# Substitutions in a minibinder against a DUF1232 protein

The target is a DUF1232 domain-containing protein from Bacillales.

Target sequence: MADWKTTYTHFLKQAKEDIRDREQLGDLLVQGERALAKVTVDVASNEISNIEREEELTLYFQMKQMLNMLRALYNEQFEMQADKQEELVAAILYFVSPFDAIPDDVPLGLFDDAQVIDYVHEQLASDIDRFHNDM

Starting binder: SLSEKEIKKKFKKLQKKFVKKEALKVFGDEDEVDKFMGDDDLDPDDIAEKMREVMRLRREKRAANDDDDDDDDD

Predicted structure:
């Protein structure tokens, strides 16, 4: 029985390296914006149900918030503890990364992007509230 | 099938409808939602900012409930 946390933990390890590399963070911002653009196309599709559309909209808004926070970190307009920055970056990595980018020794889990993002929103709750108050 | 411009227009309409629905869950009153949403001519970034505030208010509501060890997760 697959657990999305196994795959997410893989991205946490990558995030630990990426938060020390401004070029990697900049690339992630670009990838994140591109992935959001794909979500807008999906939402506008005539081929999905209203339930699927609302799931995509939830994902869109949550990910847009995370990208705004990452952009503020990148521009040195907001501060977070390193472990919280890792959670933020890992969620965005998971959102933008195709499964073929995952090393062969990392198990693929059955898995919903919304669950990862809901989890990370709960982990970052105080940082999200502080971001809204300061920005 | 849809052009980029048509996709943006449809997306804006759908995101606004979704944000109003989520705001109603927080405010409980359509008149308060209408006041919160304000001008009808919001662009997508304005709509996303409204959703950001909805999420913030939802968090404040949860925090107030948790002060007494009340738990709203079921």
């Amino acid at each position: 029985m697959a657990d999305w946390k196994t795959t997410y933990t893989h991205f946490l390890k990558q995030a630990k390296e990426d938060i020390r590399d401004r070029e990697q963070l900049g690339d992630l911002l670009v990838q994140g914006e591109r992935a959001l653009a794909k979500v807008t196309v999906d939402v506008a599709s005539n081929e999905i149900s209203n339930i699927e559309r609302e799931e995509e909209l939830t994902l869109y808004f949550q990910m847009k918030q995370m990208l705004n926070m990452l952009r503020a970190l990148y521009n040195e307009q907001f501060e977070m503890q390193a472990d919280k920055q890792e959670e933020l970056v890992a969620a965005i990595l998971y959102f933008v990364s195709p499964f073929d980018a995952i090393p062969d020794d990392v198990p693929l889990g059955l898995f919903d992007d919304a669950q990862v993002i809901d989890y990370v929103h709960e982990q970052l709750a105080s940082d999200i509230d502080r971001f809204h108050n300061d920005m | 099938s849809l052009s980029e411009k048509e996709i943006k227009k449809k997306f804006k309409k759908l995101q606004k409808k979704f944000v109003k629905k989520e705001a109603l869950k927080v405010f409980g009153d359509e008149d308060e939602v209408d006041k919160f949403m304000g001008d009808d001519d919001l662009d997508p970034d304005d709509i996303a900012e409204k959703m950001r505030e909805v999420m913030r208010l939802r968090r404040e509501k949860r925090a107030a409930n948790d002060d007494d060890d009340d738990d709203d997760d079921d």

Every structure and every effect on binding here comes from a computer model, not from measurement.

## F11L and D45Q

This mutant is predicted to bind worse. In the binder's first helix, Phe11 rests against the target's Thr40, Val43, Leu57 and Tyr60, while the smaller leucine reaches only the first two. In the third helix, neutral glutamine gives up Asp45's salt bridge to target Lys64. Either loss could matter.

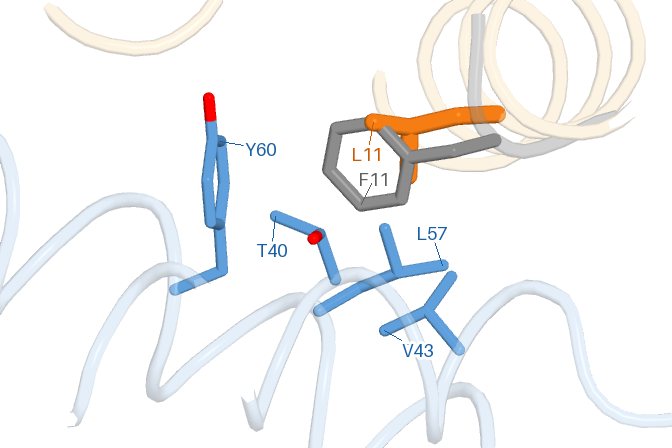
F11L beside target Thr40, Val43, Leu57 and Tyr60, with the old side chain gray, the new one orange and the target's residues blue. The close-ups each come from a single predicted structure, whose polar contacts are dashed; the text goes by what most predictions agree on, which may be fewer bonds.

## L14M and F18R

Predicted affinity falls sharply. In the starting design, Leu14 lies against target Val43 and Arg53, and Phe18 covers Glu54, Leu57, Thr58 and Phe61. The model cannot place the mutant reliably, so we have no new contacts to compare.

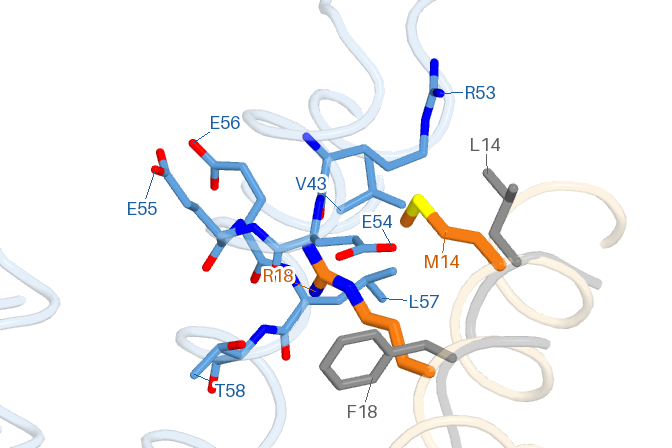
L14M and F18R overlaid on the starting pose, near target Val43, Arg53, Glu54 and Leu57.

## I7Y and R62Y

This pair is predicted to be very harmful, and the binder's position becomes uncertain. Ile7 sits against target Val41 and Ala44, whereas binder Arg62 has no lasting partner. A tyrosine may be too bulky at position 7, though we cannot separate the substitutions.

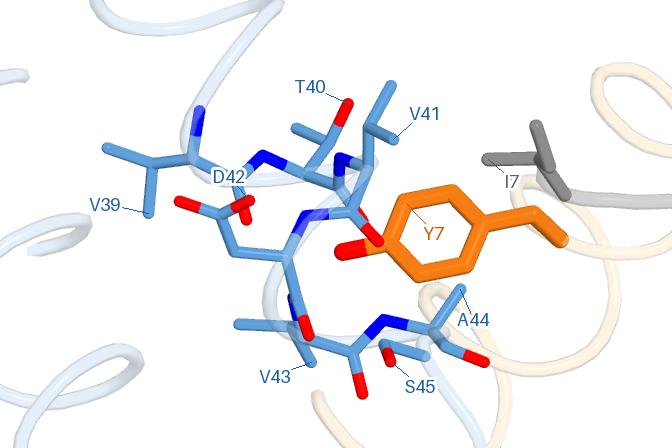
I7Y overlaid on the starting pose, near target Val41 and Ala44.

## L2M and L14H

The mutant is predicted to bind better and becomes the current lead. Near the binder's N-terminus, Leu2 only grazes target Ala44, but the longer methionine settles against it. His14 keeps leucine's partners, Val43 and Arg53, and its flat, polar ring may suit that partly charged surface. Binder Ile7 also gains Thr40, while Ala48 loses Lys64. Either substitution could supply the benefit.

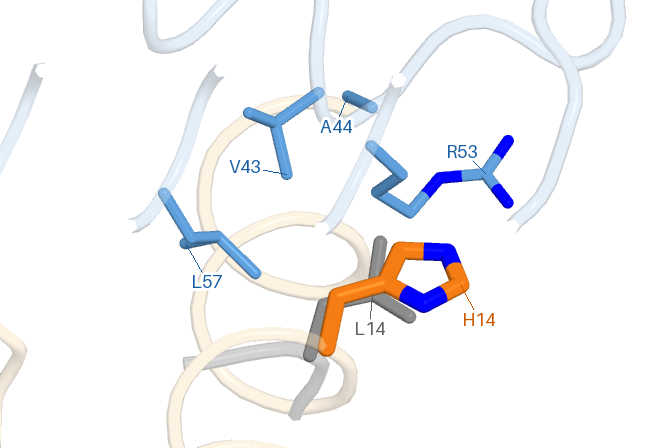
L14H with target Val43, Ala44, Arg53 and Leu57.

## F18R and A48L

By the model, this mutant is far less likely to bind, and no dependable pose emerges. In the current lead, Phe18 and Ala48 both touch target Phe61, from different binder helices. Adding charge on one side and bulk on the other may disturb the fit around that ring.

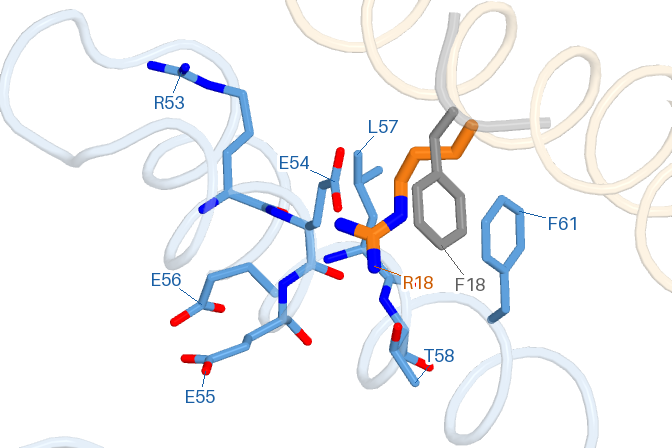
F18R overlaid on the lead's pose, near target Glu54, Leu57 and Phe61.

## F11L and V19M

Predicted affinity drops steeply. Leucine at position 11 again loses target Leu57 and Tyr60, and Met19 does not keep valine's contact with Phe61. Binder Ile7 also slips off Thr40 and Val41, suggesting a looser fit along the first helix.

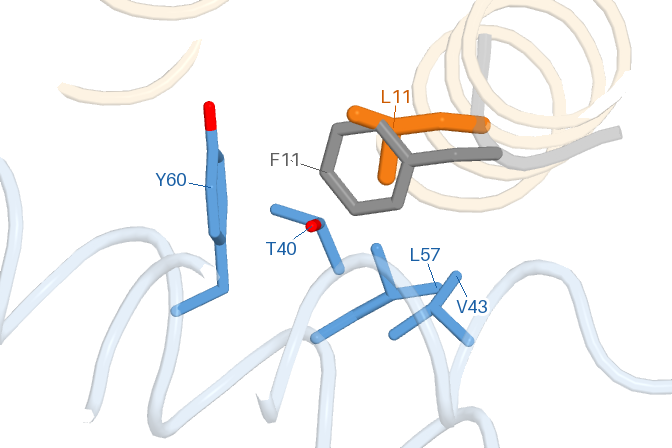
F11L with target Thr40, Val43, Leu57 and Tyr60.

## F11Y and P44W

The result is far inferior by the score, with no trustworthy pose. Tyrosine adds a hydroxyl to a ring that sits in a largely nonpolar patch of the target. Binder Pro44 makes no stable contact, but a tryptophan there could alter the third helix. Either might be responsible.

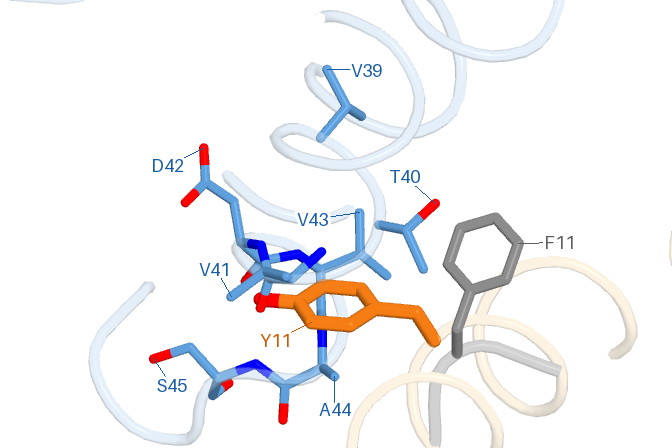
F11Y overlaid on the lead's pose, near target Thr40 and Val43.

## M51T and R56Q

These substitutions are predicted to be very harmful, leaving the complex poorly defined. Binder Met51 leans on target Phe61, while Arg56 has no regular partner. Short, polar threonine may cover the ring poorly, although Arg56 could matter indirectly.

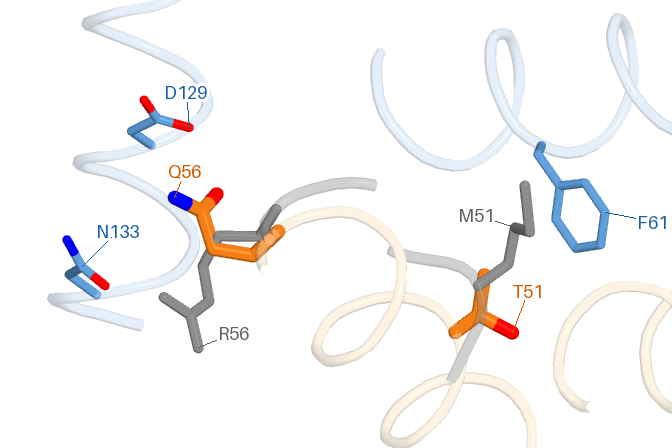
M51T and R56Q overlaid on the lead's pose, with target Phe61, Asp129 and Asn133.

## D45A and M51V

This mutant is predicted to bind much worse. Alanine cannot form Asp45's salt bridge with target Lys64. Val51 still touches Phe61, as methionine does, but binder Val19 loses that ring. Both the missing charge pair and the altered packing are plausible causes.

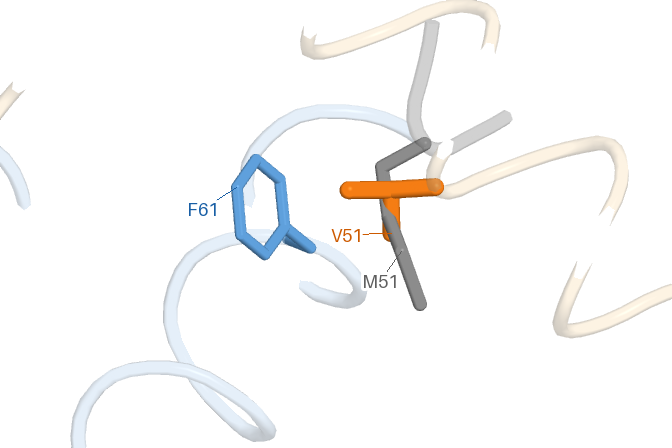
M51V beside target Phe61.

## I7E

This substitution is predicted to be harmless, and the current lead stays. Ile7 touches target Thr40, Val41 and Ala44; glutamate keeps only Ala44. Binder Met2 loses Ala44, while Ala48 regains Lys64. Since a charge is tolerated here, Ile7's hydrophobic contacts appear dispensable.

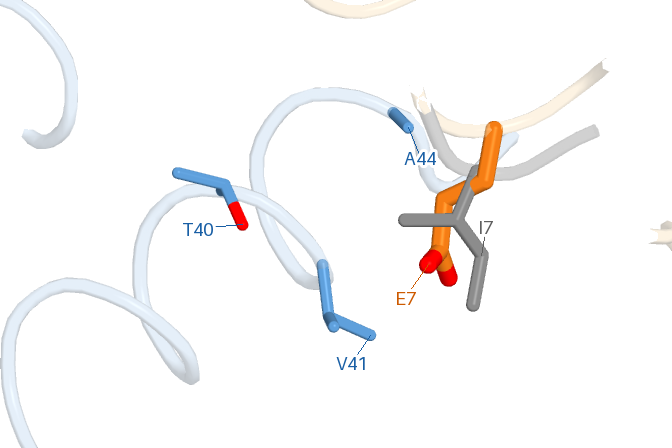
I7E with target Thr40, Val41 and Ala44.

## V19M and M51R

The model finds this mutant much less likely to bind and cannot settle on a pose. Binder Val19 and Met51 both rest on target Phe61. One becomes longer and the other charged, which may spoil the nonpolar enclosure of the ring.

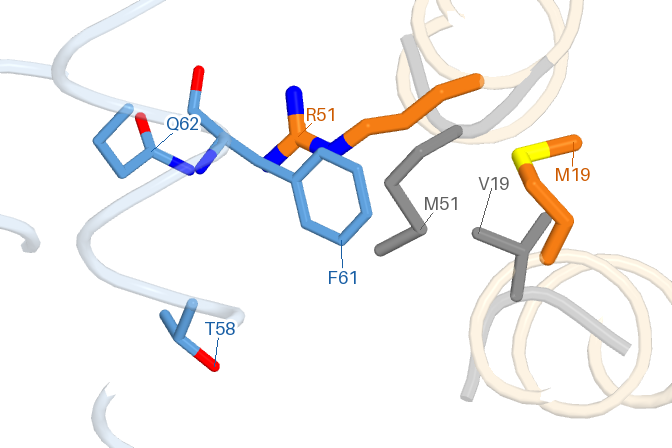
V19M and M51R overlaid on the lead's pose, near target Thr58, Phe61 and Gln62.

## I7F and F11H

Predicted affinity falls a long way, and the placement is unreliable. Phenylalanine adds bulk where Ile7 meets target Thr40, Val41 and Ala44. One turn along, histidine puts a smaller, polar ring where Phe11 reaches Leu57 and Tyr60. Both are reasonable suspects.

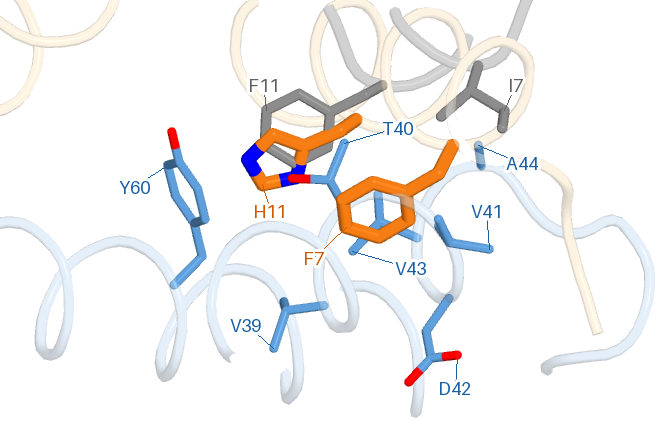
I7F and F11H overlaid on the lead's pose, near target Thr40, Val41, Val43, Ala44 and Tyr60.

## F18L and I47D

This pair is far inferior by the score and yields no convincing pose. Leucine has less reach than Phe18, which spans target Glu54, Leu57 and Phe61. Binder Ile47 only brushes Phe61, but aspartate there could put a charge near the ring or unsettle the binder's own fold.

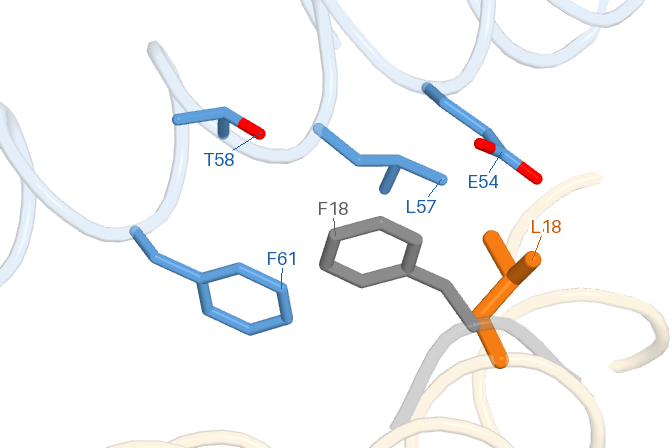
F18L overlaid on the lead's pose, with target Glu54, Leu57, Thr58 and Phe61.

## H14T

On its own, H14T is predicted to be harmful. Threonine touches the same target residues as histidine, Val43 and Arg53, though binder Met2 loses Ala44. The contacts explain little, but a small, branched side chain may fill this site less well, and threonine is a weak helix former.

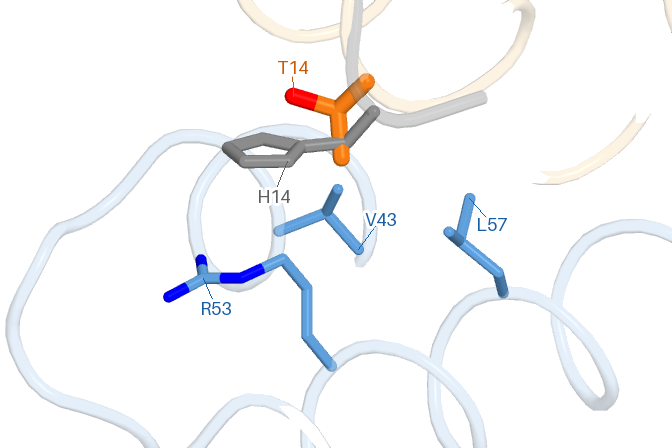
H14T with target Val43, Arg53 and Leu57.

## I7Y and H14W

The mutant is predicted to bind far worse. Tyr7 retains target Val41 but loses Thr40 and Ala44, while Trp14 keeps Val43 and Arg53. The binder shifts on the target, perhaps to make room for two larger rings on one helix face.

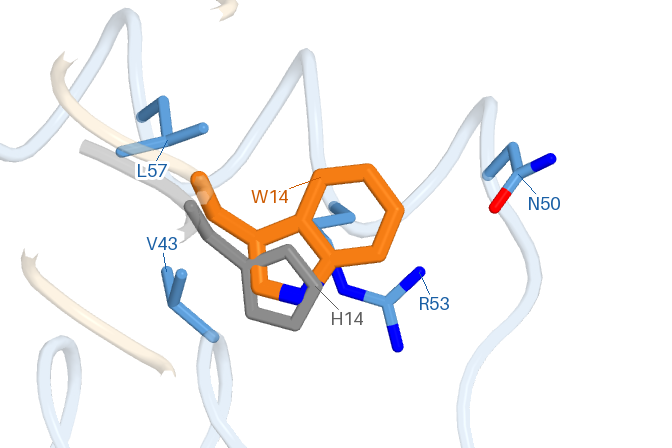
H14W with target Val43, Asn50, Arg53 and Leu57.

## R52Y

R52Y is predicted to be helpful, and this mutant becomes the current lead. In the binder's third helix, Arg52 lies against target Gln65 and His132. Tyrosine keeps His132, trades Gln65 for Ile128 and forms a hydrogen bond to Asp129. Elsewhere, binder Ala48 gains Lys64 and Ile7 loses Thr40. A ring for packing with a hydroxyl for bonding seems well matched to this mixed surface.

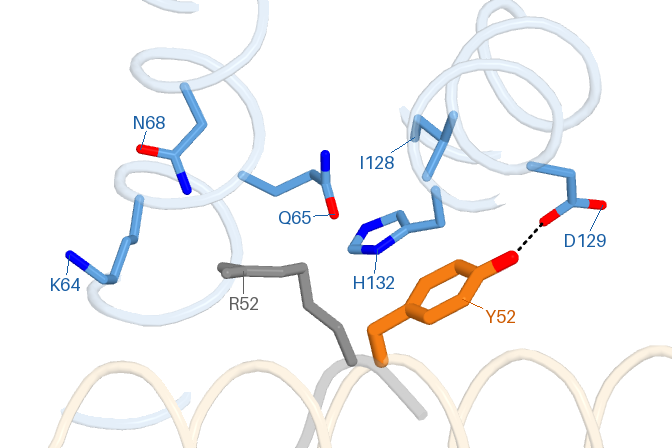
R52Y with target Gln65, Ile128, Asp129 and His132.

## F18K and M55T

Predicted affinity is about unchanged, so we keep the current lead. Lys18 preserves phenylalanine's contacts with target Leu57 and Phe61, presumably through its hydrocarbon stem, and forms a salt bridge with Glu54. Thr55 drops methionine's glancing contact with target Gln62, while binder Gln15 loses Leu57 and Ala48 loses Lys64. Position 18 can apparently do without a ring, so charge alone is unlikely to explain the F18R mutants.

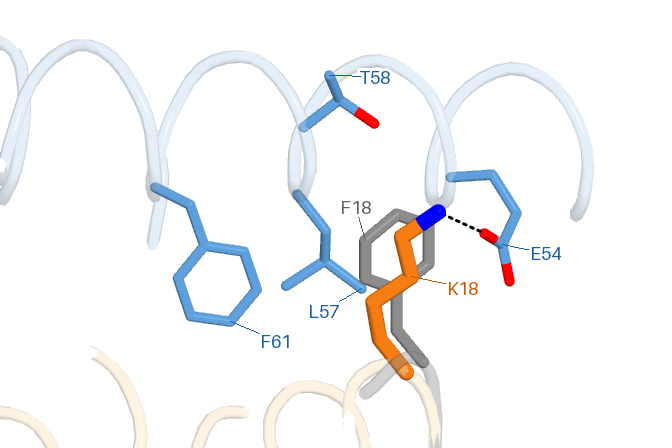
F18K with target Glu54, Leu57, Thr58 and Phe61.

## Q15A and M55Q

This mutant is superior by the score and becomes the current lead. Gln15 rests on target Leu57 and Phe61, which alanine only skims, and Gln55 loses methionine's faint touch on Gln62. Meanwhile, binder Ile47 closes onto Phe61 and Ile7 regains Thr40. Small, helix-favoring alanine may let its neighbors sit closer, but neither substitution is tested alone.

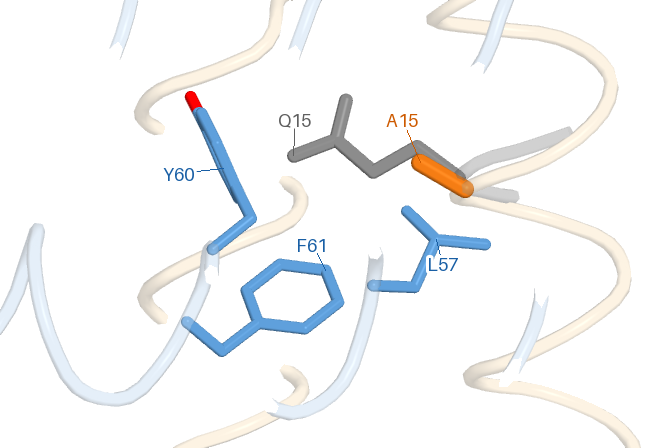
Q15A with target Leu57, Tyr60 and Phe61.

## What the predictions favor

The best design carries L2M, L14H, Q15A, R52Y and M55Q. It is predicted to bind far better than the start, with a confidently modelled interface.

Final binder: SMSEKEIKKKFKKHAKKFVKKEALKVFGDEDEVDKFMGDDDLDPDDIAEKMYEVQRLRREKRAANDDDDDDDDD

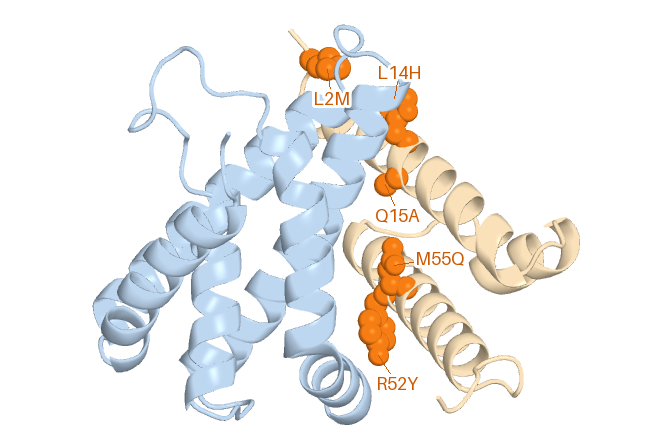
The final complex, with the target pale blue, the binder pale orange and the side chains that differ from the start as orange spheres.

The predictions favor nonpolar packing at the center. Binder Phe11 spans the target's Thr40, Val43, Leu57 and Tyr60, while Phe18, Val19, Ile47, Ala48 and Met51 surround target Phe61. Every mutant altering position 11, 19, 47, 48 or 51 fares worse in the model, though always with a second substitution present. Position 18 accepts phenylalanine or, alongside M55T, lysine.

Around that center, the model prefers histidine to threonine at binder position 14, and tyrosine to arginine at 52, where it meets target Ile128, Asp129 and His132. Met2, Ala15 and Gln55 are supported only as members of pairs. The final design also keeps salt bridges from binder Lys21, Asp45 and Arg59 to target Glu54, Lys64 and Asp129, respectively.

The predictions argue against replacing Phe11, putting charged or polar groups at 47 or 51, or removing Asp45's charge. They also caution against aromatic bulk at position 7, even though glutamate is tolerated there.